# Reshaping a nanobody interface on an MmcQ/YjbR family protein

The surface this nanobody covers is a patch of strands, loops and helices on an MmcQ/YjbR family DNA-binding protein from Pseudomonadota. It mixes aromatic and aliphatic side chains with positively charged lysines and arginines.

Target sequence: MAATFDSWDDVVAFACALPDVEMLSFYGTPCPKLGGKTLASPGREPGSFAVMCKPDEKEILLETDPDTFWQTPHYEGWHALLVRFGSDDPDRVADVIRRAWWDRAKKGQRQAFGDRP

Starting nanobody: QLQLQESGPGLVKPSETLSLTCTVSGGSVSEYGYAWGWIRQPPGKGLEWIGHITDDGTTKYNPSLENRVTISVDTSKNQFSLKLSSVTAADTAVYYCARGESIDRSFEKGIFDYRGQGTLVTVSS

Predicted structure:
């Protein structure tokens, strides 16, 4: 379980290893997308990236690891949160990215992948 | 193919409520990860973000308008709507409905992936 997320390049490498993910433009910045839908972006906050995340899971992440998972007021009410680079629990960050993929995947992609991570 | 179509009265009297509906086809207003918004362009001016609603019903409005704006979704009709109360001549504009992704605040920057054709609303006696 050797994935680490110390930079945006690490996030890109991990996301692009997921099935059918392509780097496509988002505001002129390449981001990993599934079927044209953005999974994660470098965002605007230095030292962090943004990732799609469902509200109930977002609340748990914010409460249980606020050193890693956070948001600005701009993200309140959105299906995204910020993730600081350099987490000491990279397996959890990896699962967040896998869920972002799964939640945007089509039925056939999910079926080939298996259970929701 | 996703399409957005604005509908509503083109003429509204001062002090009344401007009411517009956006009908979405080729996609769903409840699809995860999108926000649905309203923008407008007054004559001879740039685009102004009015507000948006995410797929889970969360709203955000332009602070300059927020006390007069309501955006809502009708999932059974696959529509979302704008109500702008207490209108004046300054509210005369072309109004557009639009979609953006929720991972970033694209609407507040005037960026969205799909936009309707636009409908002119004139506020006049």

All structures here, and all verdicts on whether binding improves, declines or holds steady, are computed rather than measured. Each variant is built on the baseline, the best design so far, and compared with it. Residues are numbered sequentially along each chain, without an antibody numbering scheme, and all changes are in the binder.

## S106T and I111P

With S106T and I111P in CDR3, the nanobody is about as likely to bind as before, by the model. Ser106 has no steady contact, and threonine only grazes target His74. Pro111 rests against target Tyr27, as isoleucine does. Binder Lys60 gains hydrogen bonds to the target backbone without evident benefit, and the baseline stays.

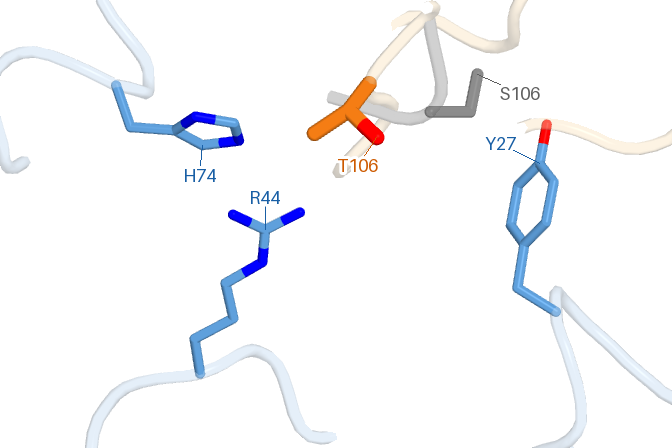
S106T is shown with the old side chain in gray, the new one in orange, and target Tyr27, Arg44 and His74 in blue. Dashes in these pictures mark polar contacts in a single prediction; only those that persist from model to model count as bonds in the text.

## D56S, G100Q and R105P

Combining D56S in CDR2 with G100Q and R105P in CDR3 gives a better predicted binder. Arg105 lies against target His74, whereas proline also reaches Tyr75 and Trp78 and adds a backbone hydrogen bond to His74. Its compact ring plausibly suits this aromatic cluster.

Ser56 trades a hydrogen bond with target His79 for one with the Gly77 backbone, and Gln100 brushes target Tyr27 and Trp78 where glycine has no steady contact. The credit cannot be divided, and all three changes enter the baseline.

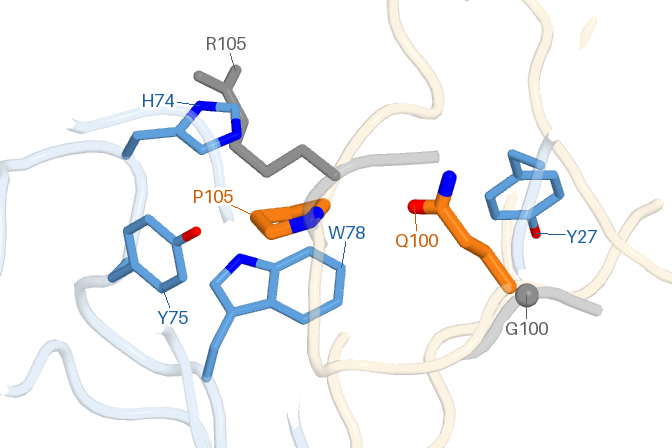
R105P and G100Q appear with target Tyr27, His74, Tyr75 and Trp78.

## I103A and E108D

The CDR3 pair I103A and E108D makes binding less likely, by the model. Ile103 fits into a largely hydrophobic patch of target Phe26, Thr38, Ala40, Ala50, Val51 and Met52. Alanine gains a backbone hydrogen bond to target Ser41 but no longer reaches Ala40, Ala50 or Val51. Position 108 only skims target His74 either way, so lost packing is the likelier cause. Neither change is kept.

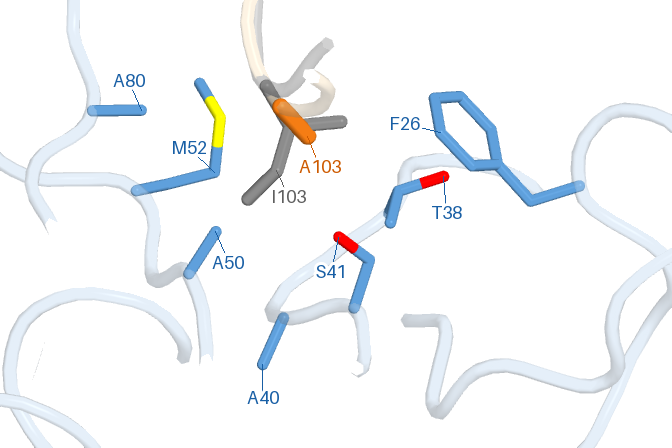
I103A is shown among target residues including Phe26, Ala40, Ala50 and Met52.

## Y34F and I111L

Y34F in CDR1 and I111L in CDR3 yield a comparable predicted binder. Tyr34 lightly touches target Lys37 and Arg104, while phenylalanine settles against Lys37. Leu111 preserves the contact with target Tyr27. These conservative changes appear to be tolerated, but the baseline stands.

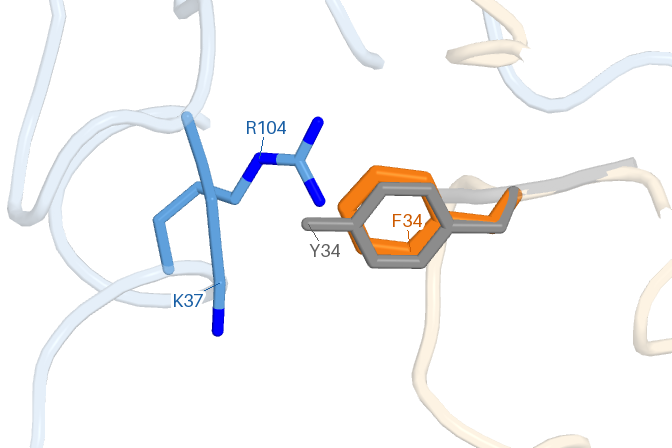
Y34F is drawn beside target Lys37 and Arg104.

## Y32N, K60Q and D113N

The variant carrying Y32N, K60Q and D113N, one change in each CDR, is far less likely to bind, by the model. It has no reliable pose, so only the old contacts offer clues. Tyr32 lies against target Met52, Lys54, His79 and Arg104 and hydrogen-bonds to the Cys53 backbone, while binder Lys60 and Asp113 hardly meet the target. Replacing the broad ring with a small amide is the main suspect, and the variant is dropped.

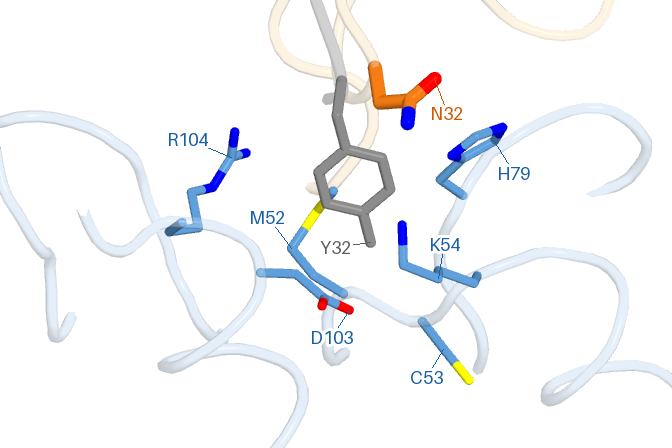
Y32N appears with target residues including Met52, Lys54, His79 and Arg104.

## Y32D, D55Q and I111Y

A far poorer predicted binder results from Y32D, D55Q and I111Y. Again the nanobody cannot be placed with confidence. Aspartate removes the ring at position 32, which may be enough to explain this. However, the variant also replaces Asp55, which hydrogen-bonds to target His79, and enlarges the residue beside target Tyr27. None of the changes is retained.

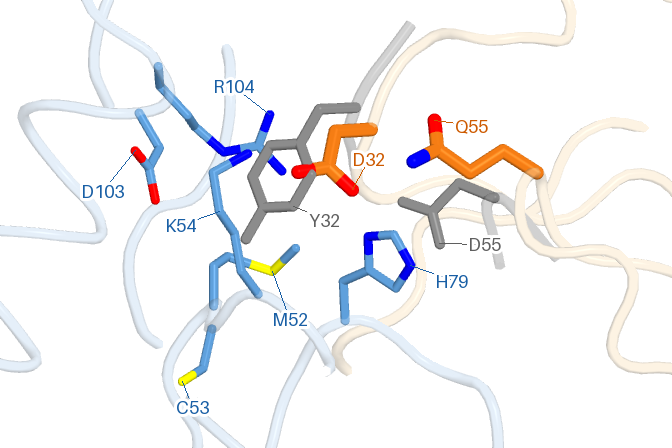
Y32D and D55Q are shown with target residues including Met52, Lys54 and His79.

## Y32W and T54S

Y32W with T54S in CDR2 leaves the modelled likelihood of binding about level. Tryptophan covers the same target residues as tyrosine, adds packing against Cys53 and Asp103, and hydrogen-bonds to His79 in place of Cys53. Position 54 exchanges contact with target Trp78 for a hydrogen bond to the Gry77 backbone. The baseline is unchanged, but position 32 appears to accept another aromatic ring.

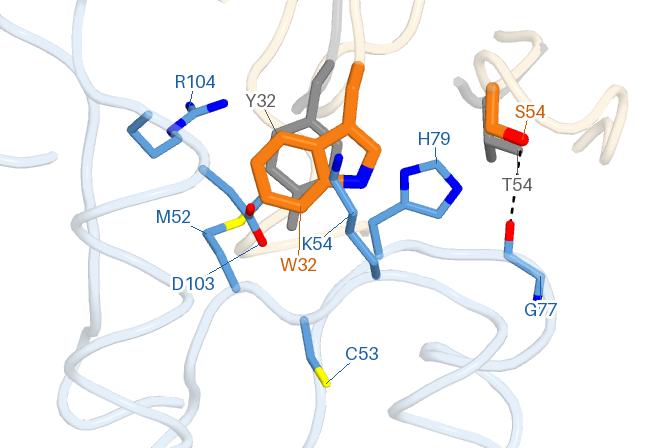
Y32W and T54S appear with target residues including Met52, Gly77, His79 and Asp103.

## Y32F, S56D and S102T

By the model, Y32F, S56D and S102T together make the nanobody more likely to bind. Phe32 gives up tyrosine's hydrogen bond but packs as widely as tryptophan, suggesting that the ring matters more than the hydroxyl. Asp56 restores its hydrogen bond to target His79.

In CDR3, Thr102 keeps serine's contact with target Trp78, and also leans on His79 and hydrogen-bonds to its backbone. Threonine's methyl and hydroxyl groups may suit this double role. All three changes join the baseline, even though binder Glu101 loses its salt bridge to target Lys33.

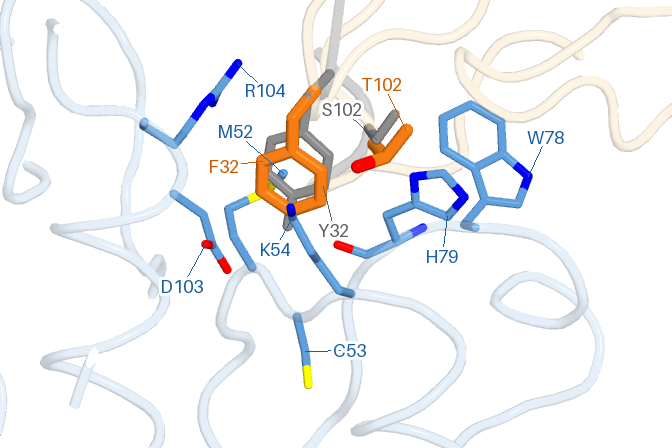
Y32F and S102T are drawn with target residues including Met52, Trp78, His79 and Arg104.

## E31Y, I103W and P105Y

Introducing E31Y, I103W and P105Y produces a much poorer predicted binder, with no dependable pose. The changes remove Glu31, the CDR1 salt-bridge partner of target Lys37, and put bulky rings where Ile103 and Pro105 already pack. Crowding and the lost charge pair could both contribute. The baseline is retained.

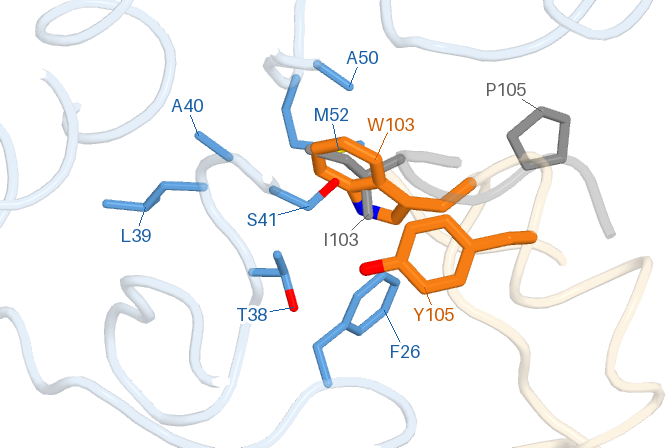
I103W and P105Y appear with target residues including Phe26, Thr38, Ala40 and Met52.

## Q100G and T102G

With the two CDR3 glycines of Q100G and T102G, the design is less likely to bind, by the model. In this baseline, Gln100 hydrogen-bonds to target Tyr27 and rests on Trp78, and glycine does neither. Gly102 loses threonine's hold on target His79 and makes only glancing contacts. Extra loop flexibility may add to the cost, and both changes are discarded.

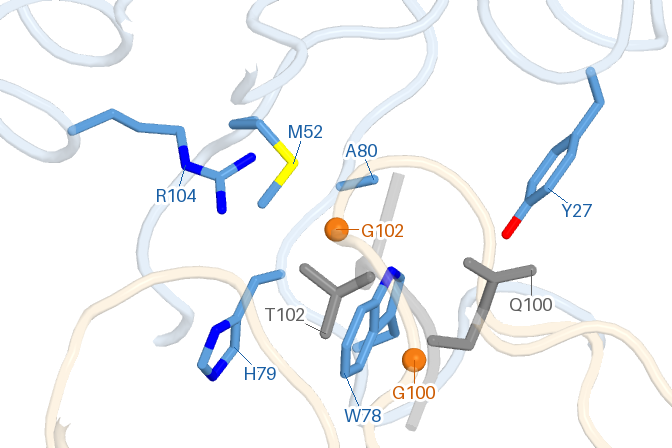
T102G and Q100G are shown with target residues including Tyr27, Trp78 and His79.

## I103F and P105G

I103F plus P105G is a poorer predicted binder. Phenylalanine retains isoleucine's contacts and adds target Ser41 and Ala80, but glycine gives up proline's packing against target His74, Tyr75 and Trp78. Binder Gln100 also loses its hydrogen bond to target Tyr27. Any benefit from the larger residue at 103 seems outweighed, and neither change carries forward.

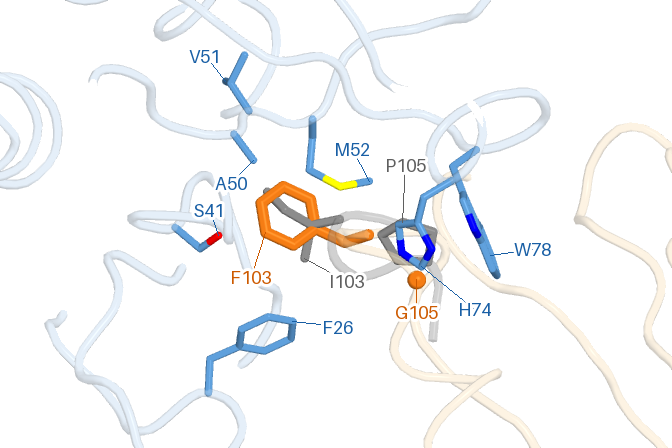
I103F and P105G appear with target residues including Phe26, Met52, His74 and Trp78.

## D56E, T58K and P105G

The model finds binding less likely with D56E, T58K and P105G. Glu56 touches target Pro55 and His79 but lacks aspartate's hydrogen bond, and Lys58 only grazes target Gly77. Gly105 again loses packing on the aromatic cluster, while binder Gln100 and Thr102 lose hydrogen bonds. Two setbacks sharing P105G suggest that proline helps hold CDR3 in shape, though neither isolates it. The baseline stays.

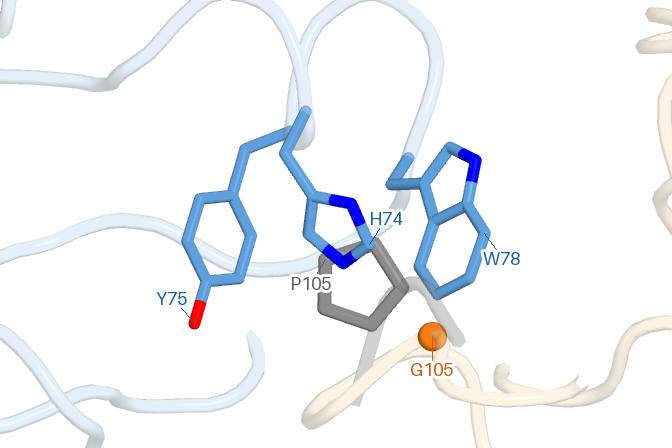
P105G is drawn beside target His74, Tyr75 and Trp78.

## D55S and D56S

Changing two CDR2 aspartates through D55S and D56S creates a better predicted binder. Both positions lose their hydrogen bonds to target His79. Elsewhere, the backbone of binder Gly33 bonds to that histidine, binder Thr58 meets target Gly77, and binder Glu101 meets target Met52. These exchanges do not clearly explain the gain. Both serines enter the baseline.

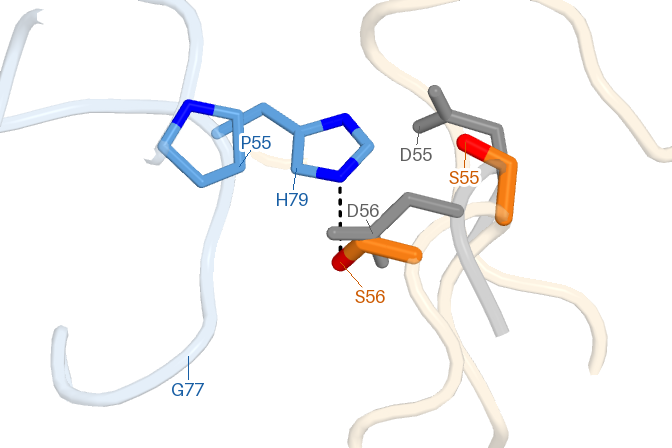
D55S and D56S appear with target Pro55, Gly77 and His79.

## T102D and D104W

T102D and D104W in CDR3 leave the nanobody far less likely to bind, by the model. Asp102 keeps threonine's contacts, although holding a charge against target Trp78 and His79 may carry a desolvation cost. Trp104 still meets target Phe26, but replaces a salt bridge to Arg44 with packing, and binder Ser106 loses its hydrogen bond to that arginine. Either charge or bulk could be responsible, and the pair is dropped.

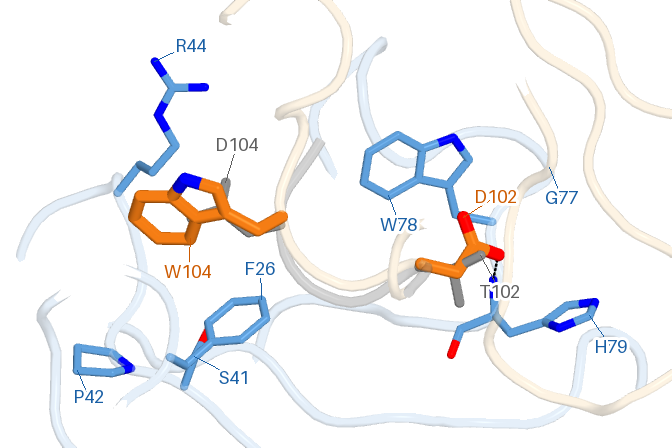
D104W and T102D are shown with target residues including Phe26, Arg44, Trp78 and His79.

## S55D and D104G

A better predicted binder emerges from S55D and D104G. Asp55 recovers its hydrogen bond to target His79. Gly104 gives up contact with target Phe26 and the salt bridge to Arg44, and bonds through its backbone to His74. Binder Ile103 now reaches target Ala80, and binder Gln100 regains its bond to target Tyr27. Glycine may let the loop settle more favorably, so the salt bridge looks dispensable. Both changes carry forward.

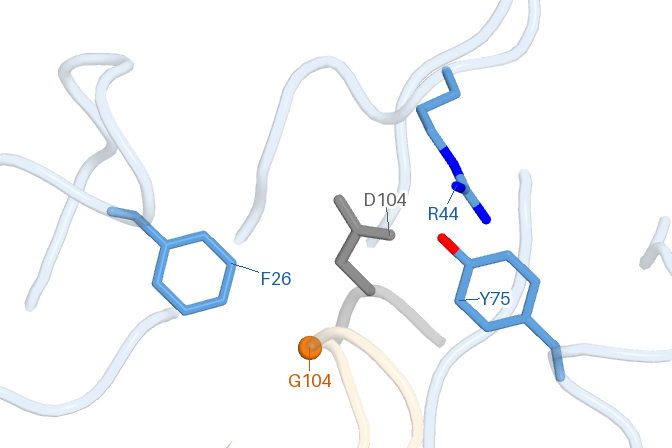
D104G appears with target Phe26, Arg44 and Tyr75.

## T54Y, I111V and F112Y

The combination of T54Y, I111V and F112Y is a far poorer predicted binder. Thr54 only skims the target, whereas tyrosine lies against target Trp78 and hydrogen-bonds to it. Positions 111 and 112 meet target Tyr27 much as before. However, binder Ser56 and Thr102 both lose the hydrogen bonds they make to target His79 in this baseline, so the ring at 54 may displace useful neighbors. The variant is set aside.

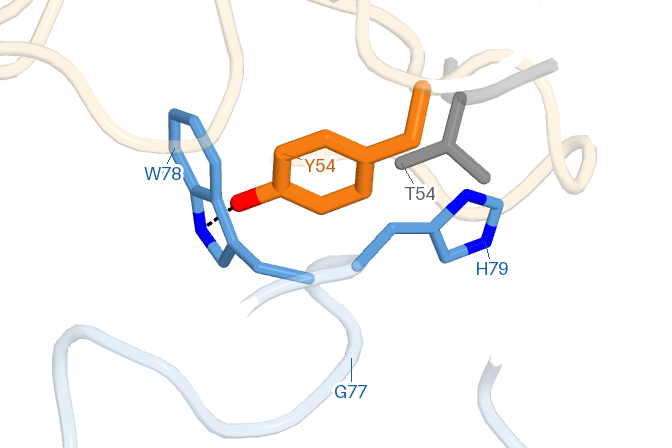
T54Y is drawn with target Gly77, Trp78 and His79.

## Q100H, T102V and G104D

Binding becomes much less likely, by the model, with Q100H, T102V and G104D. His100 preserves the hydrogen bond to target Tyr27, and Asp104 trades the backbone bond to target His74 for the Arg44 salt bridge. Valine resembles threonine in shape but lacks its hydroxyl, and position 102 loses both packing and hydrogen bonding with target His79. That loss and the removal of glycine are plausible causes. The baseline holds.

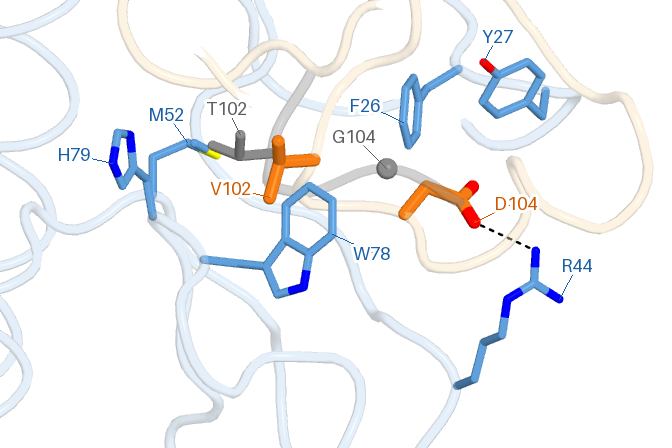
T102V and G104D appear with target residues including Phe26, Arg44, Trp78 and His79.

## I103D and P105N

I103D and P105N give a much poorer predicted binder. Of isoleucine's partners, Asp103 keeps only target Phe26, as might be expected for a carboxylate facing a hydrophobic patch. Pro105 rests on target Tyr27 in this baseline, while asparagine merely brushes Arg44 and His74. Neither change is adopted.

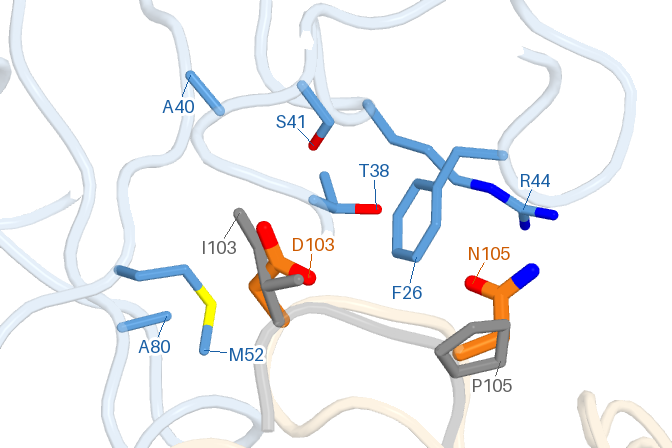
I103D and P105N are shown with target residues including Phe26, Ala40, Arg44 and Met52.

## The resulting design: Y32F, D56S, G100Q, S102T, D104G and R105P

The best design overall is the baseline established by S55D and D104G. It is a far better predicted binder than the starting nanobody, and its interface is modelled with confidence.

Final nanobody: QLQLQESGPGLVKPSETLSLTCTVSGGSVSEFGYAWGWIRQPPGKGLEWIGHITDSGTTKYNPSLENRVTISVDTSKNQFSLKLSSVTAADTAVYYCARQETIGPSFEKGIFDYRGQGTLVTVSS

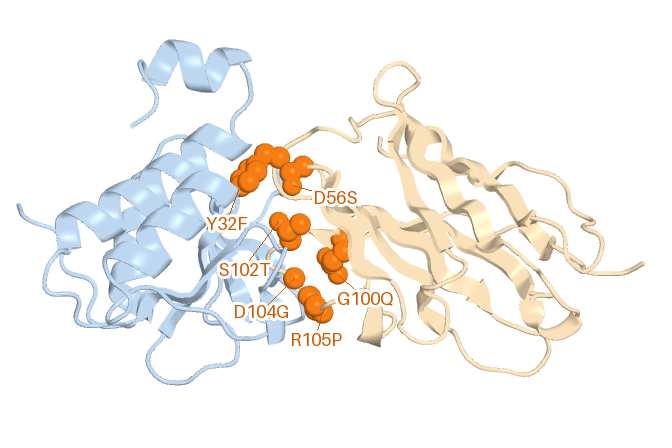
The final complex shows the target in pale blue and the binder in pale orange, with side chains that differ from the start as orange spheres.

## What this target wants from a binder

The predictions favor two hydrophobic anchors: an aromatic ring at binder position 32, lying against target Met52, Lys54, His79 and Arg104, and isoleucine at 103, in the patch around target Phe26, Ala50 and Val51. Because every variant combines changes, such preferences for single positions are inferences.

Around these anchors, the favored CDR3 has Gln100 bonding to target Tyr27, Thr102 bonding to the backbone of target His79, and glycine followed by proline at 104 and 105. Binder Glu31 and Glu101 pair with target Lys37 and Arg104, respectively. Short polar side chains suit positions 55 and 56 near target His79, with aspartate and serine each appearing in improved designs. Position 111 tolerates isoleucine, leucine or proline.

The predictions disfavor variants with a small polar residue at 32, alanine or aspartate at 103, a replacement for Pro105, or no hydroxyl at 102. Large aromatics at 54, 103 and 104 also occur only in poorer predicted binders, even where they add contacts.